# Editing a minibinder against integration host factor

The target was integration host factor, modeled with this sequence: MTKAELIEKVYEGADGLTKKQTADLVDSVFAALSDAVRSGNRFTYPGFGTFTVKDRAARDGRNPRTGDAIKIPSSRTVSFKPAPKFKDTLGKPKKPAGKKAPAAPKKK

The starting design was an 85-residue minibinder: SMMMLRFMRILANFMRRMVQIVAEEMGDQIDEQEFERIYDEFMQVINNLDIDSEEKKDRLMKVFEKMMSKFMEIMLKFEEYMNNN

A model of the two together, with the target as the first chain:
């Protein structure tokens, strides 16, 4: 499957987005993953939040009750922590600045 | 704000669609049902949001955090899959 095919399929099912906005979001997801993995497993999008990737290699361990050797498989997790300001935009009526494109994923 | 809630709904739908497509490609390697459960909880919370309730806003942000985390975890697995296939 190509990136273009993925974008087309996502666009067909994602109401409220133009094809350009869909492509930008898809690109931003993979750019955020790439940046986080290459740059110390963290990516921050100002005003939105921070993604953290944890890589854990497979390792040997022990059952603390029996002492038996066990294998702990490798794992990879992602956590997202919203910026404090992101919640504030929900809770207080403000005069709108106007219509805007989706803010969270913006590719450079 | 109404714009922010609309944005969060659009993003949730985008993520759900991405997970569905990825699950079609990867089959049982992706726990689509776990993401669907989180998505359903998110939609229930956002559809019943009371902007004057800090408790409900806190719950919305917690479910959104969980949904984003699971989404990106799935996308990371998919990127690895694409690089290997």
């Amino acid at each position: 499957m190509t990136k273009a095919e993925l974008i087309e399929k996502v666009y067909e099912g994602a109401d409220g987005l133009t094809k350009k906005q869909t492509a930008d979001l898809v690109d931003s997801v993979f750019a955020a993953l790439s940046d986080a993995v290459r740059s110390g497993n963290r990516f921050t999008y100002p005003g939105f939040g921070t993604f953290t990737v944890k890589d854990r290699a497979a390792r040997d361990g022990r059952n603390p009750r029996t002492g038996d050797a066990i294998k702990i498989p490798s794992s990879r997790t992602v956590s997202f922590k919203p910026a404090p300001k992101f919640k504030d935009t929900l809770g207080k009526p403000k005069k709108p600045a106007g219509k805007k494109a989706p803010a969270a994923p913006k590719k450079k | 704000s109404m714009m922010m809630l609309r944005f969060m709904r659009i993003l949730a739908n985008f993520m759900r669609r991405m997970v569905q497509i990825v699950a079609e490609e990867m089959g049982d390697q992706i726990d689509e049902q776990e993401f669907e459960r989180i998505y359903d909880e998110f939609m229930q919370v956002i559809n019943n949001l009371d902007i004057d309730s800090e408790e409900k806003k806190d719950r919305l942000m917690k479910v959104f955090e969980k949904m984003m985390s699971k989404f990106m975890e799935i996308m990371l697995k998919f990127e690895e899959y694409m690089n290997n296939n």

All structures here were computed, and every effect on binding is a prediction that no experiment has tested.

## Helix 3, the preceding loop and helix 1

The first candidate carried Arg6Asp/Met75Tyr. The binder's Arg6, in helix 1, had no stable contact with the target, while Met75, in helix 3, lay against the target's Val29. Predicted affinity was far lower, and the starting design was kept. The complex could not be modeled reliably. A rigid ring may have fitted poorly where methionine could bend, but the charge reversal could also have contributed.

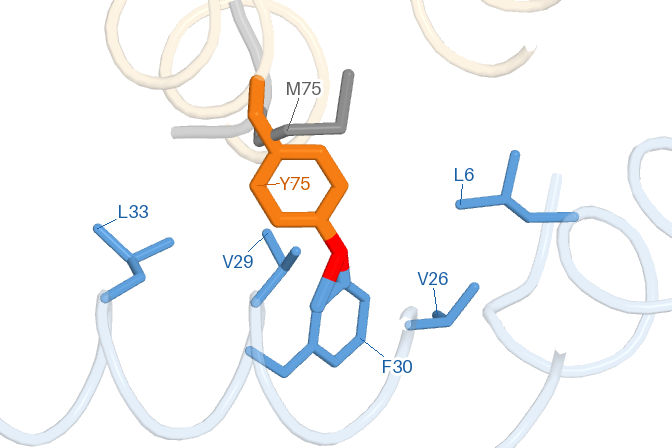
Met75Tyr, with the old side chain in gray, the new one in orange, and the target's Leu6, Val26, Val29, Phe30 and Leu33 in blue. Throughout, dashed lines are the polar contacts of just the one model drawn; the description keeps to bonds found in a majority of the models.

Ile51Leu altered a binder loop residue that only grazed the target's Leu90 and Gly91. Predicted affinity was essentially unchanged, and the edit was not kept. Leucine still brushed Leu90, and so marginal a contact probably depended little on where the side chain branched.

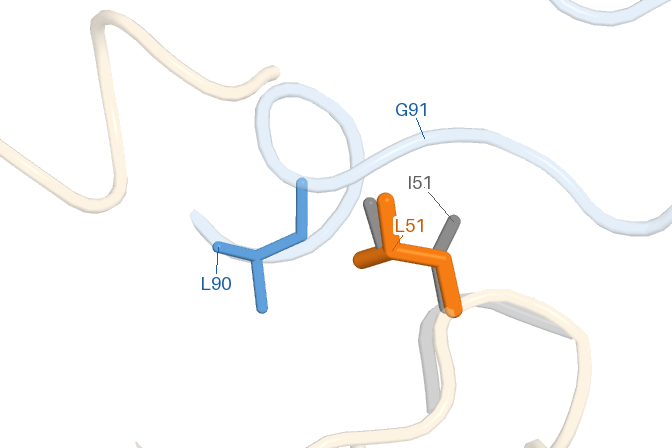
Ile51Leu beside the target's Leu90 and Gly91.

Next came Ile21Val/Asp52Gly. The binder's Ile21, in helix 1, rested on the target's Met1, Leu6, Lys9 and Val10, whereas Asp52, in the loop, had no lasting contact. This candidate was a better predicted binder and became the best design so far. Val21 kept those partners except Val10, and Gly52 lightly touched the target's Pro93. The smaller side chain may have sat more comfortably, or glycine may have relaxed the loop; neither edit was tested alone.

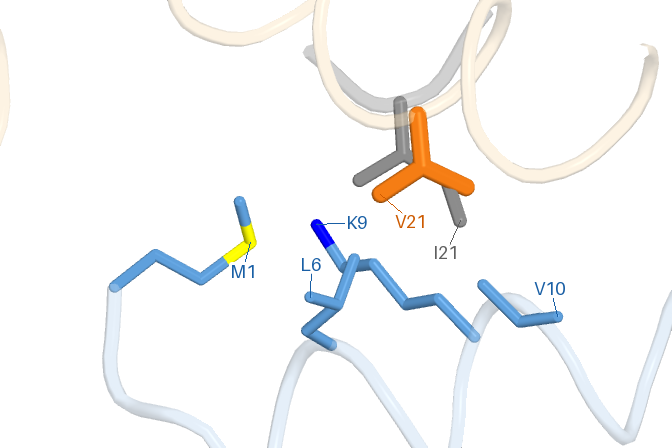
Ile21Val among the target's Met1, Leu6, Lys9 and Val10.

Val21Tyr/Met68Trp replaced the binder's new valine, against the target's Met1, Leu6 and Lys9, and a helix 3 methionine that met the target's Phe48, Phe51 and Phe80. The pair was expected to reduce affinity sharply and was dropped. No trustworthy bound arrangement emerged. Both sites were already in close contact with the target, so either large ring might have crowded the interface.

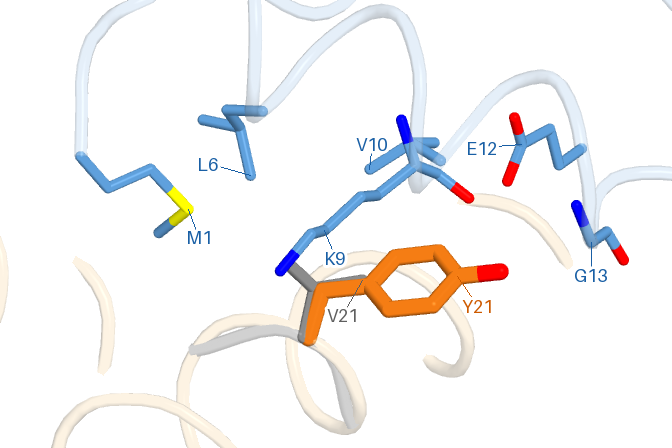
Val21Tyr, laid onto the earlier design's pose, near the target's Met1, Leu6, Lys9 and Val10.

## Around the target's Phe30 and Leu33

Glu79Val changed a residue late in the binder's helix 3 that just reached the target's Phe30 and Leu33. Predicted binding was about as strong as before, so glutamate stayed. Valine settled against Phe30, but this nonpolar contact apparently offered little net gain.

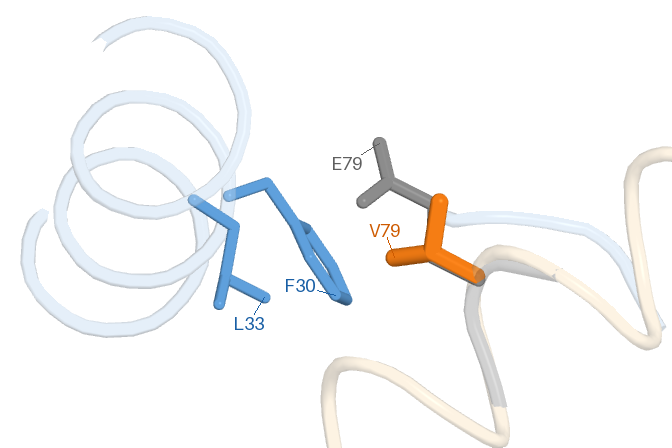
Glu79Val near the target's Phe30 and Leu33.

Leu76Ala shortened a binder side chain that lay on the target's Leu33, Arg76 and Val78. Predicted binding was weaker, and leucine was retained. Alanine only skimmed Leu33 and Arg76, and the binder shifted. Its helix 1 found new aromatic partners, while its Glu54 and Asp58 lost their salt bridges to the target's Lys87. Leucine probably filled a hydrophobic space that helped hold helix 3 in position.

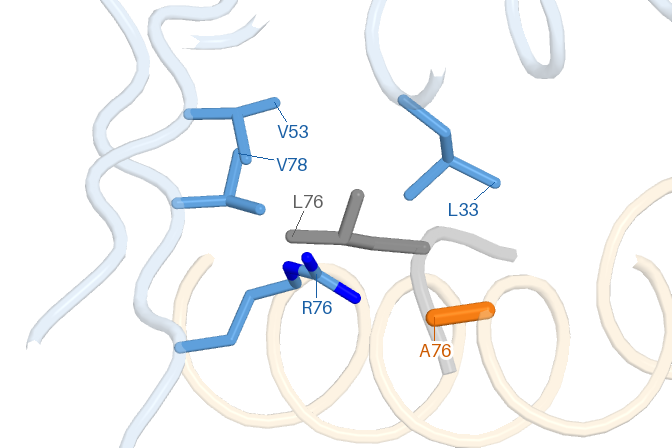
Leu76Ala with the target's Leu33, Val53, Arg76 and Val78.

In Met18Tyr/Glu79Asp, the binder's original methionine, in helix 1, contacted the target's Leu6, Val10 and Val26, and its glutamate was at the fringe of Phe30 and Leu33. The result was a much poorer predicted binder and was discarded. Tyr18 traded Val26 for Val29, and Asp79 made no consistent contact. The binder's Met72 also lost the target's Val29, and its Phe78 lost Phe30. Tyrosine may have disturbed the shared hydrophobic core, although the aspartate's part could not be separated out.

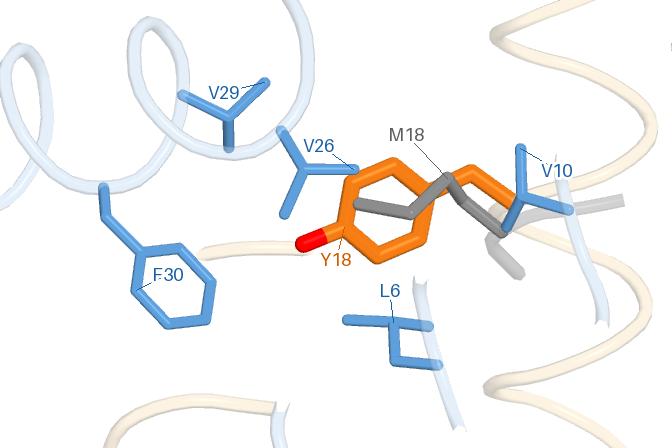
Met18Tyr among the target's Leu6, Val10, Val26, Val29 and Phe30.

## Helices 1 and 3 against the target's helices

Phe14Met replaced a ring in the binder's helix 1 that was surrounded by the target's Val10, Leu17, Leu25, Val26 and Val29. Predicted affinity was lower, so phenylalanine remained. Methionine reached the target's Thr22 but gave up Val26 and Val29, and the binder's Met18 lost the target's Leu6. The broad ring likely filled this aliphatic pocket more completely than a slender chain could.

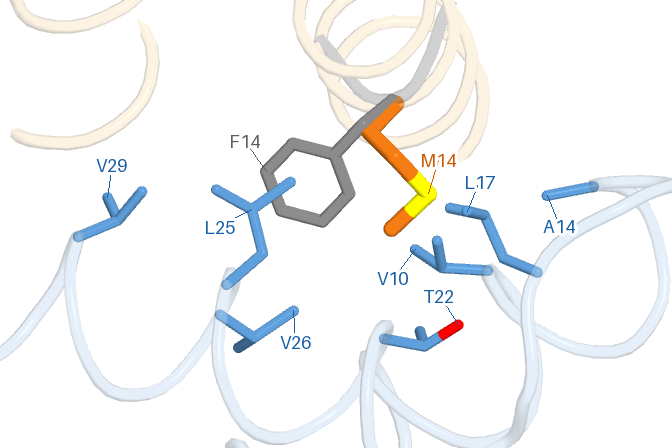
Phe14Met with the target's Val10, Leu17, Thr22, Leu25, Val26 and Val29.

Leu5Phe/Asp58Glu involved the binder's Leu5, which leaned on the target's Leu90, and Asp58, which formed a salt bridge from helix 3 to the target's Lys87. The edits were expected to leave affinity about the same and were not adopted. Phe5 still met Leu90, but Glu58 had no stable partner, and the binder's Glu54 also let go of Lys87. Those salt bridges may have been worth little, as is common near solvent, unless other changes offset their loss.

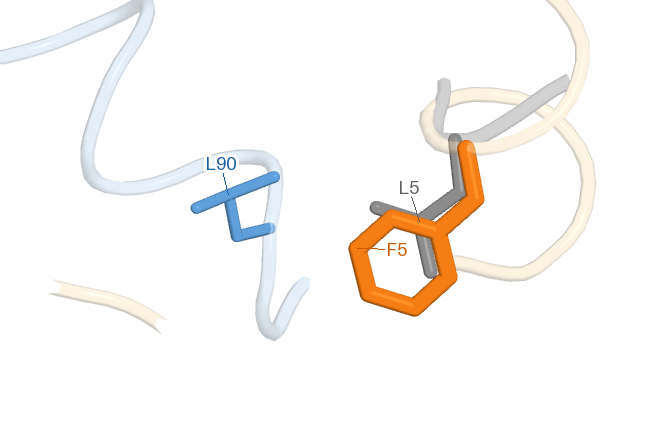
Leu5Phe beside the target's Leu90.

Met72Trp enlarged a residue in the binder's helix 3 that nestled among the target's Val29, Leu33, Phe51 and Val78. The candidate was a poorer predicted binder and was set aside. Tryptophan gained the target's Ala32 but lost Val78, and the binder's neighboring Glu73 lost the target's Thr77. Flexible methionine seemed better suited to bridging the target's helix and strands.

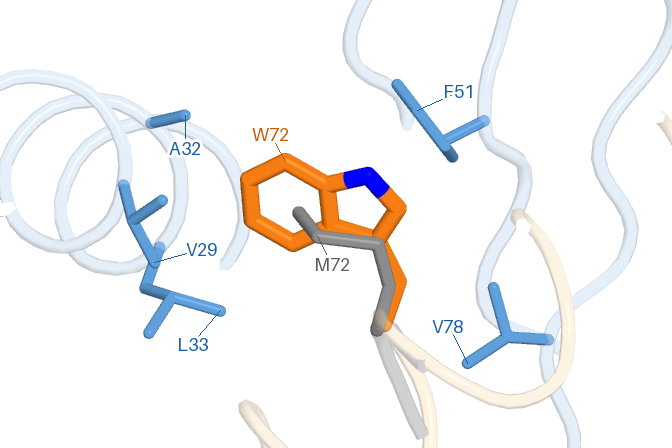
Met72Trp among the target's Val29, Ala32, Leu33, Phe51 and Val78.

Arg17Leu edited a residue in the binder's helix 1 that hydrogen-bonded to the backbone of the target's Lys9 and lay along Val10 and Gly13. This was expected to reduce affinity, and arginine was kept. Leucine preserved the packing and added the target's Ala14, but its side chain could not donate a hydrogen bond. That missing bond was the likely cost.

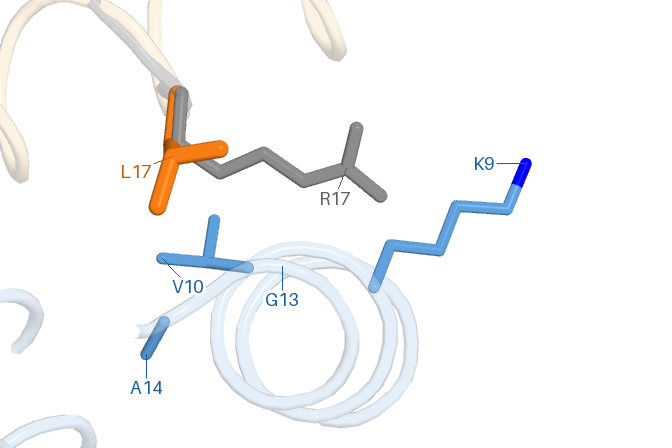
Arg17Leu near the target's Lys9, Val10, Gly13 and Ala14.

## Helix 3 along the target's strand and neighboring helix

Glu73Asp shortened a binder side chain that touched the target's strand at Thr77 and Val78. Predicted affinity hardly moved, and the best design so far stood. Aspartate kept only Thr77, and the binder's Glu80 lost its salt bridge to the target's Arg76. Neither lost contact appeared to matter much.

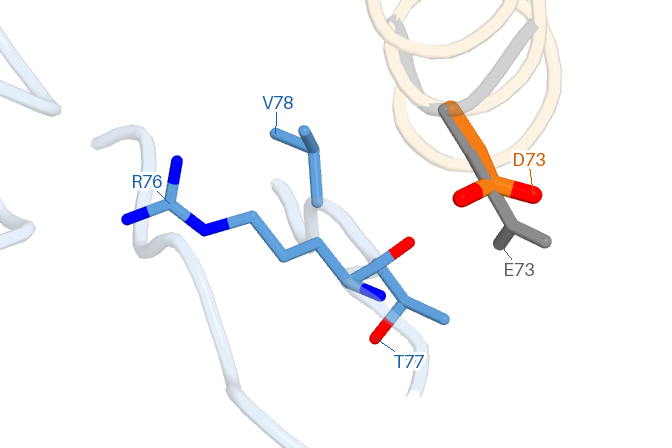
Glu73Asp beside the target's Arg76, Thr77 and Val78.

Glu65Arg reversed the charge of a binder residue resting on the target's Pro82. Predicted binding was neither stronger nor weaker, and the edit was left behind. Arginine kept Pro82 and added a hydrogen bond to the backbone of the target's Phe80. Placing a positive charge near the target's Lys81 may have canceled any benefit.

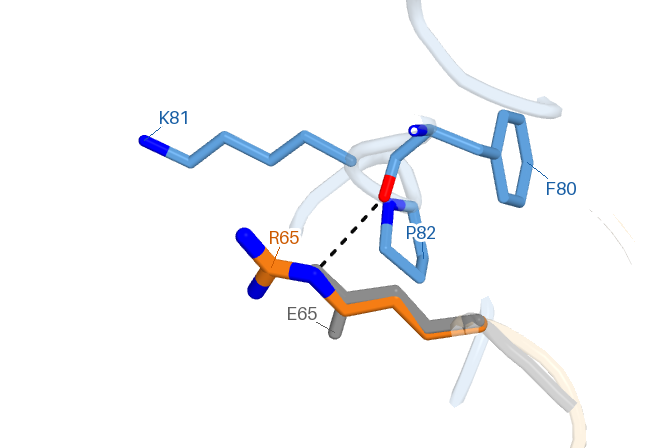
Glu65Arg near the target's Phe80, Lys81 and Pro82.

Met75Phe returned to the binder methionine that contacted the target's Val29. Predicted binding was far weaker, so methionine stayed. The ring touched more of the target, spanning Leu6, Val29, Phe30 and Leu33, yet the binder's Phe78 lost its contact with Phe30. The added bulk probably disrupted the surrounding fit. This also suggested that tyrosine here could have accounted for the first candidate's result.

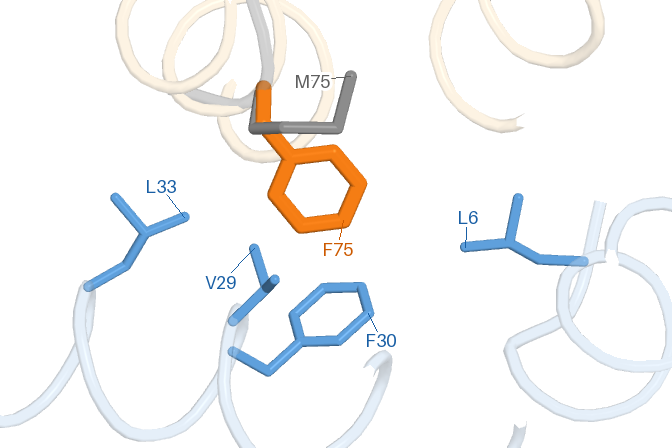
Met75Phe among the target's Leu6, Val29, Phe30 and Leu33.

Glu73Thr revisited the binder glutamate lying against the target's Thr77 and Val78. The edit was expected to enhance affinity, and it joined Val21 and Gly52 in the best design so far. Threonine kept Thr77 and hydrogen-bonded to the backbone of Val78. A short, neutral side chain with a hydroxyl likely suited the strand edge; aspartate, also short, had formed no such bond.

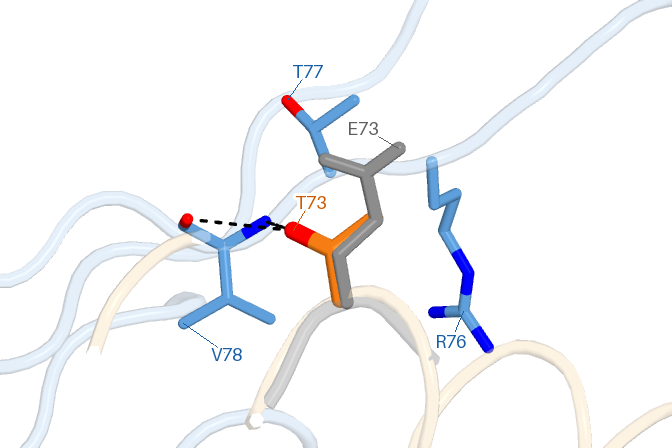
Glu73Thr beside the target's Arg76, Thr77 and Val78.

## The rim of the interface

Ser1Arg changed the binder's N-terminal residue, whose backbone hydrogen-bonded to the backbone of the target's Thr89 and Leu90. Predicted affinity was much lower, and serine was retained. Arginine lost those bonds and merely brushed the target's Lys94. A long, positive side chain may have been repelled by the target's lysine-rich tail, pulling the terminus away.

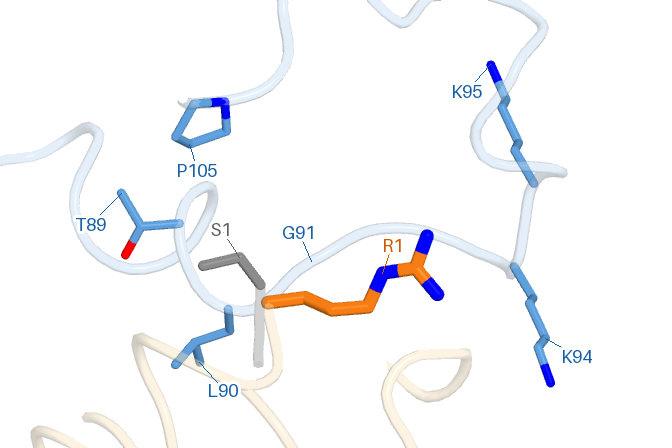
Ser1Arg near the target's Thr89, Leu90, Gly91, Lys94 and Lys95.

Lys57Gln/Thr73Asp altered two residues of the binder's helix 3. Lys57 lay on the target's Leu90 and hydrogen-bonded to the Gly91 backbone, while Thr73 touched the target's Thr77 and bonded to the Val78 backbone. Predicted binding was weaker, and neither edit was carried forward. Gln57 preserved the lysine's contacts, but Asp73 kept only Thr77. The lost hydrogen bond was a plausible cause, consistent with the earlier edits at position 73, though an effect of glutamine could not be excluded.

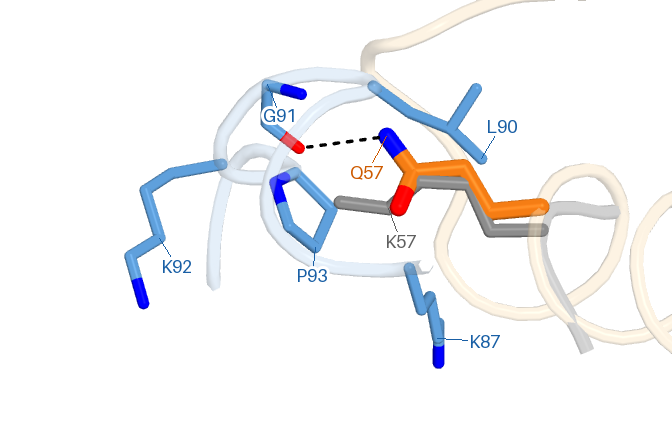
Lys57Gln near the target's Lys87, Leu90, Gly91, Lys92 and Pro93.

Ile51Tyr put a ring at the binder loop position that lightly touched the target from Leu90 to Pro93. This was a comparable predicted binder, and isoleucine stayed. Tyrosine made no persistent contact, and the binder's Leu60 and Leu76 lost the target's Leu90 and Leu33, respectively. The contacts did not explain why this cost so little, but the result matched the site's tolerance of leucine.

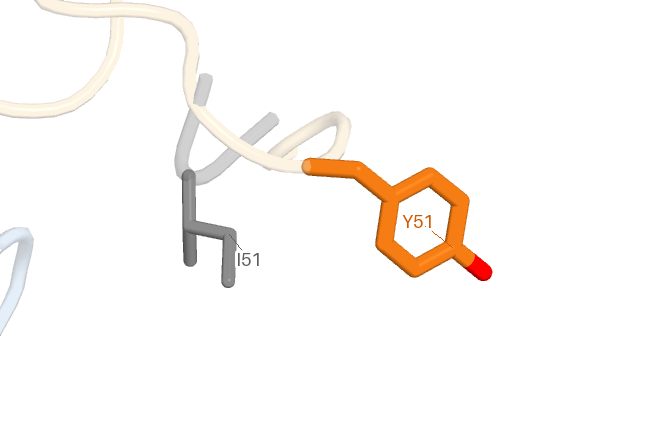
Ile51Tyr, with the old binder laid onto the new pose and no target residue close enough to be drawn.

Glu79Gln swapped acid for amide at a binder position that now only grazed the target's Leu33. Predicted affinity was higher, and the candidate became the best design so far. Glutamine lay against the target's Phe30 and hydrogen-bonded to Ser34, while the binder's Met75 also reached Phe30. Valine had met Phe30 without benefit, so the advantage probably came from a neutral side chain long enough to add the polar contact.

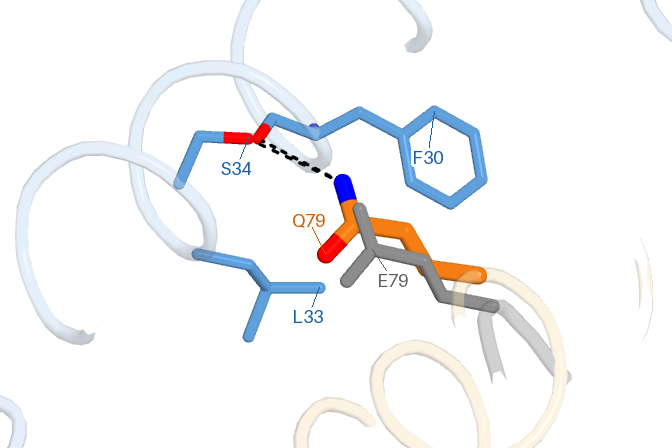
Glu79Gln with the target's Phe30, Leu33 and Ser34.

## What the target wants from a binder

The best design overall carried Ile21Val/Asp52Gly/Glu73Thr/Glu79Gln. Its interface was modeled with confidence, and its predicted affinity was far higher than that of the starting design.

Its sequence was: SMMMLRFMRILANFMRRMVQVVAEEMGDQIDEQEFERIYDEFMQVINNLDIGSEEKKDRLMKVFEKMMSKFMTIMLKFQEYMNNN

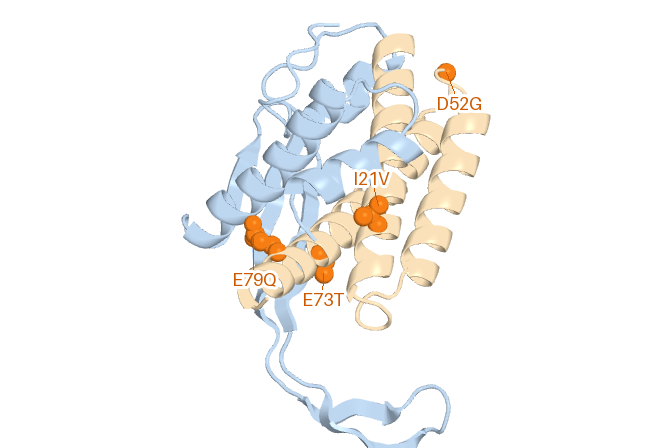
The whole final complex, with the target in pale blue, the binder in pale orange, and the side chains that differ from the start as orange spheres.

The predictions favored a closely fitted hydrophobic core on the binder's helices 1 and 3. Position 14 preferred phenylalanine for the pocket around the target's Val10, Leu25 and Val29. Positions 72 and 75 preferred flexible methionines against the target's Val29, and position 76 a leucine reaching Leu33 and Val78. The binder's Met61, Phe64 and Met68 covered the target's aromatic patch of Phe48, Phe51, Phe80 and Phe86, though none was edited alone.

Around that core, the predictions favored well-placed hydrogen bonds: from the binder's Arg17 to the target's Lys9 backbone, from Thr73 to the Val78 backbone, and from Gln79 to Ser34. Serine was preferred to arginine at the binder's N-terminus, and Val21 and Gly52 were favored as a pair. Binder positions 51 and 65 tolerated the edits tried.

The predictions argued against large aromatics at binder positions 72 and 75, and less conclusively at 18, 21 and 68, where they were tried only alongside other edits. They also disfavored trimming Phe14 or Leu76 and making position 17 nonpolar. Throughout, the fit of a side chain appeared to matter more than how much of the target it touched.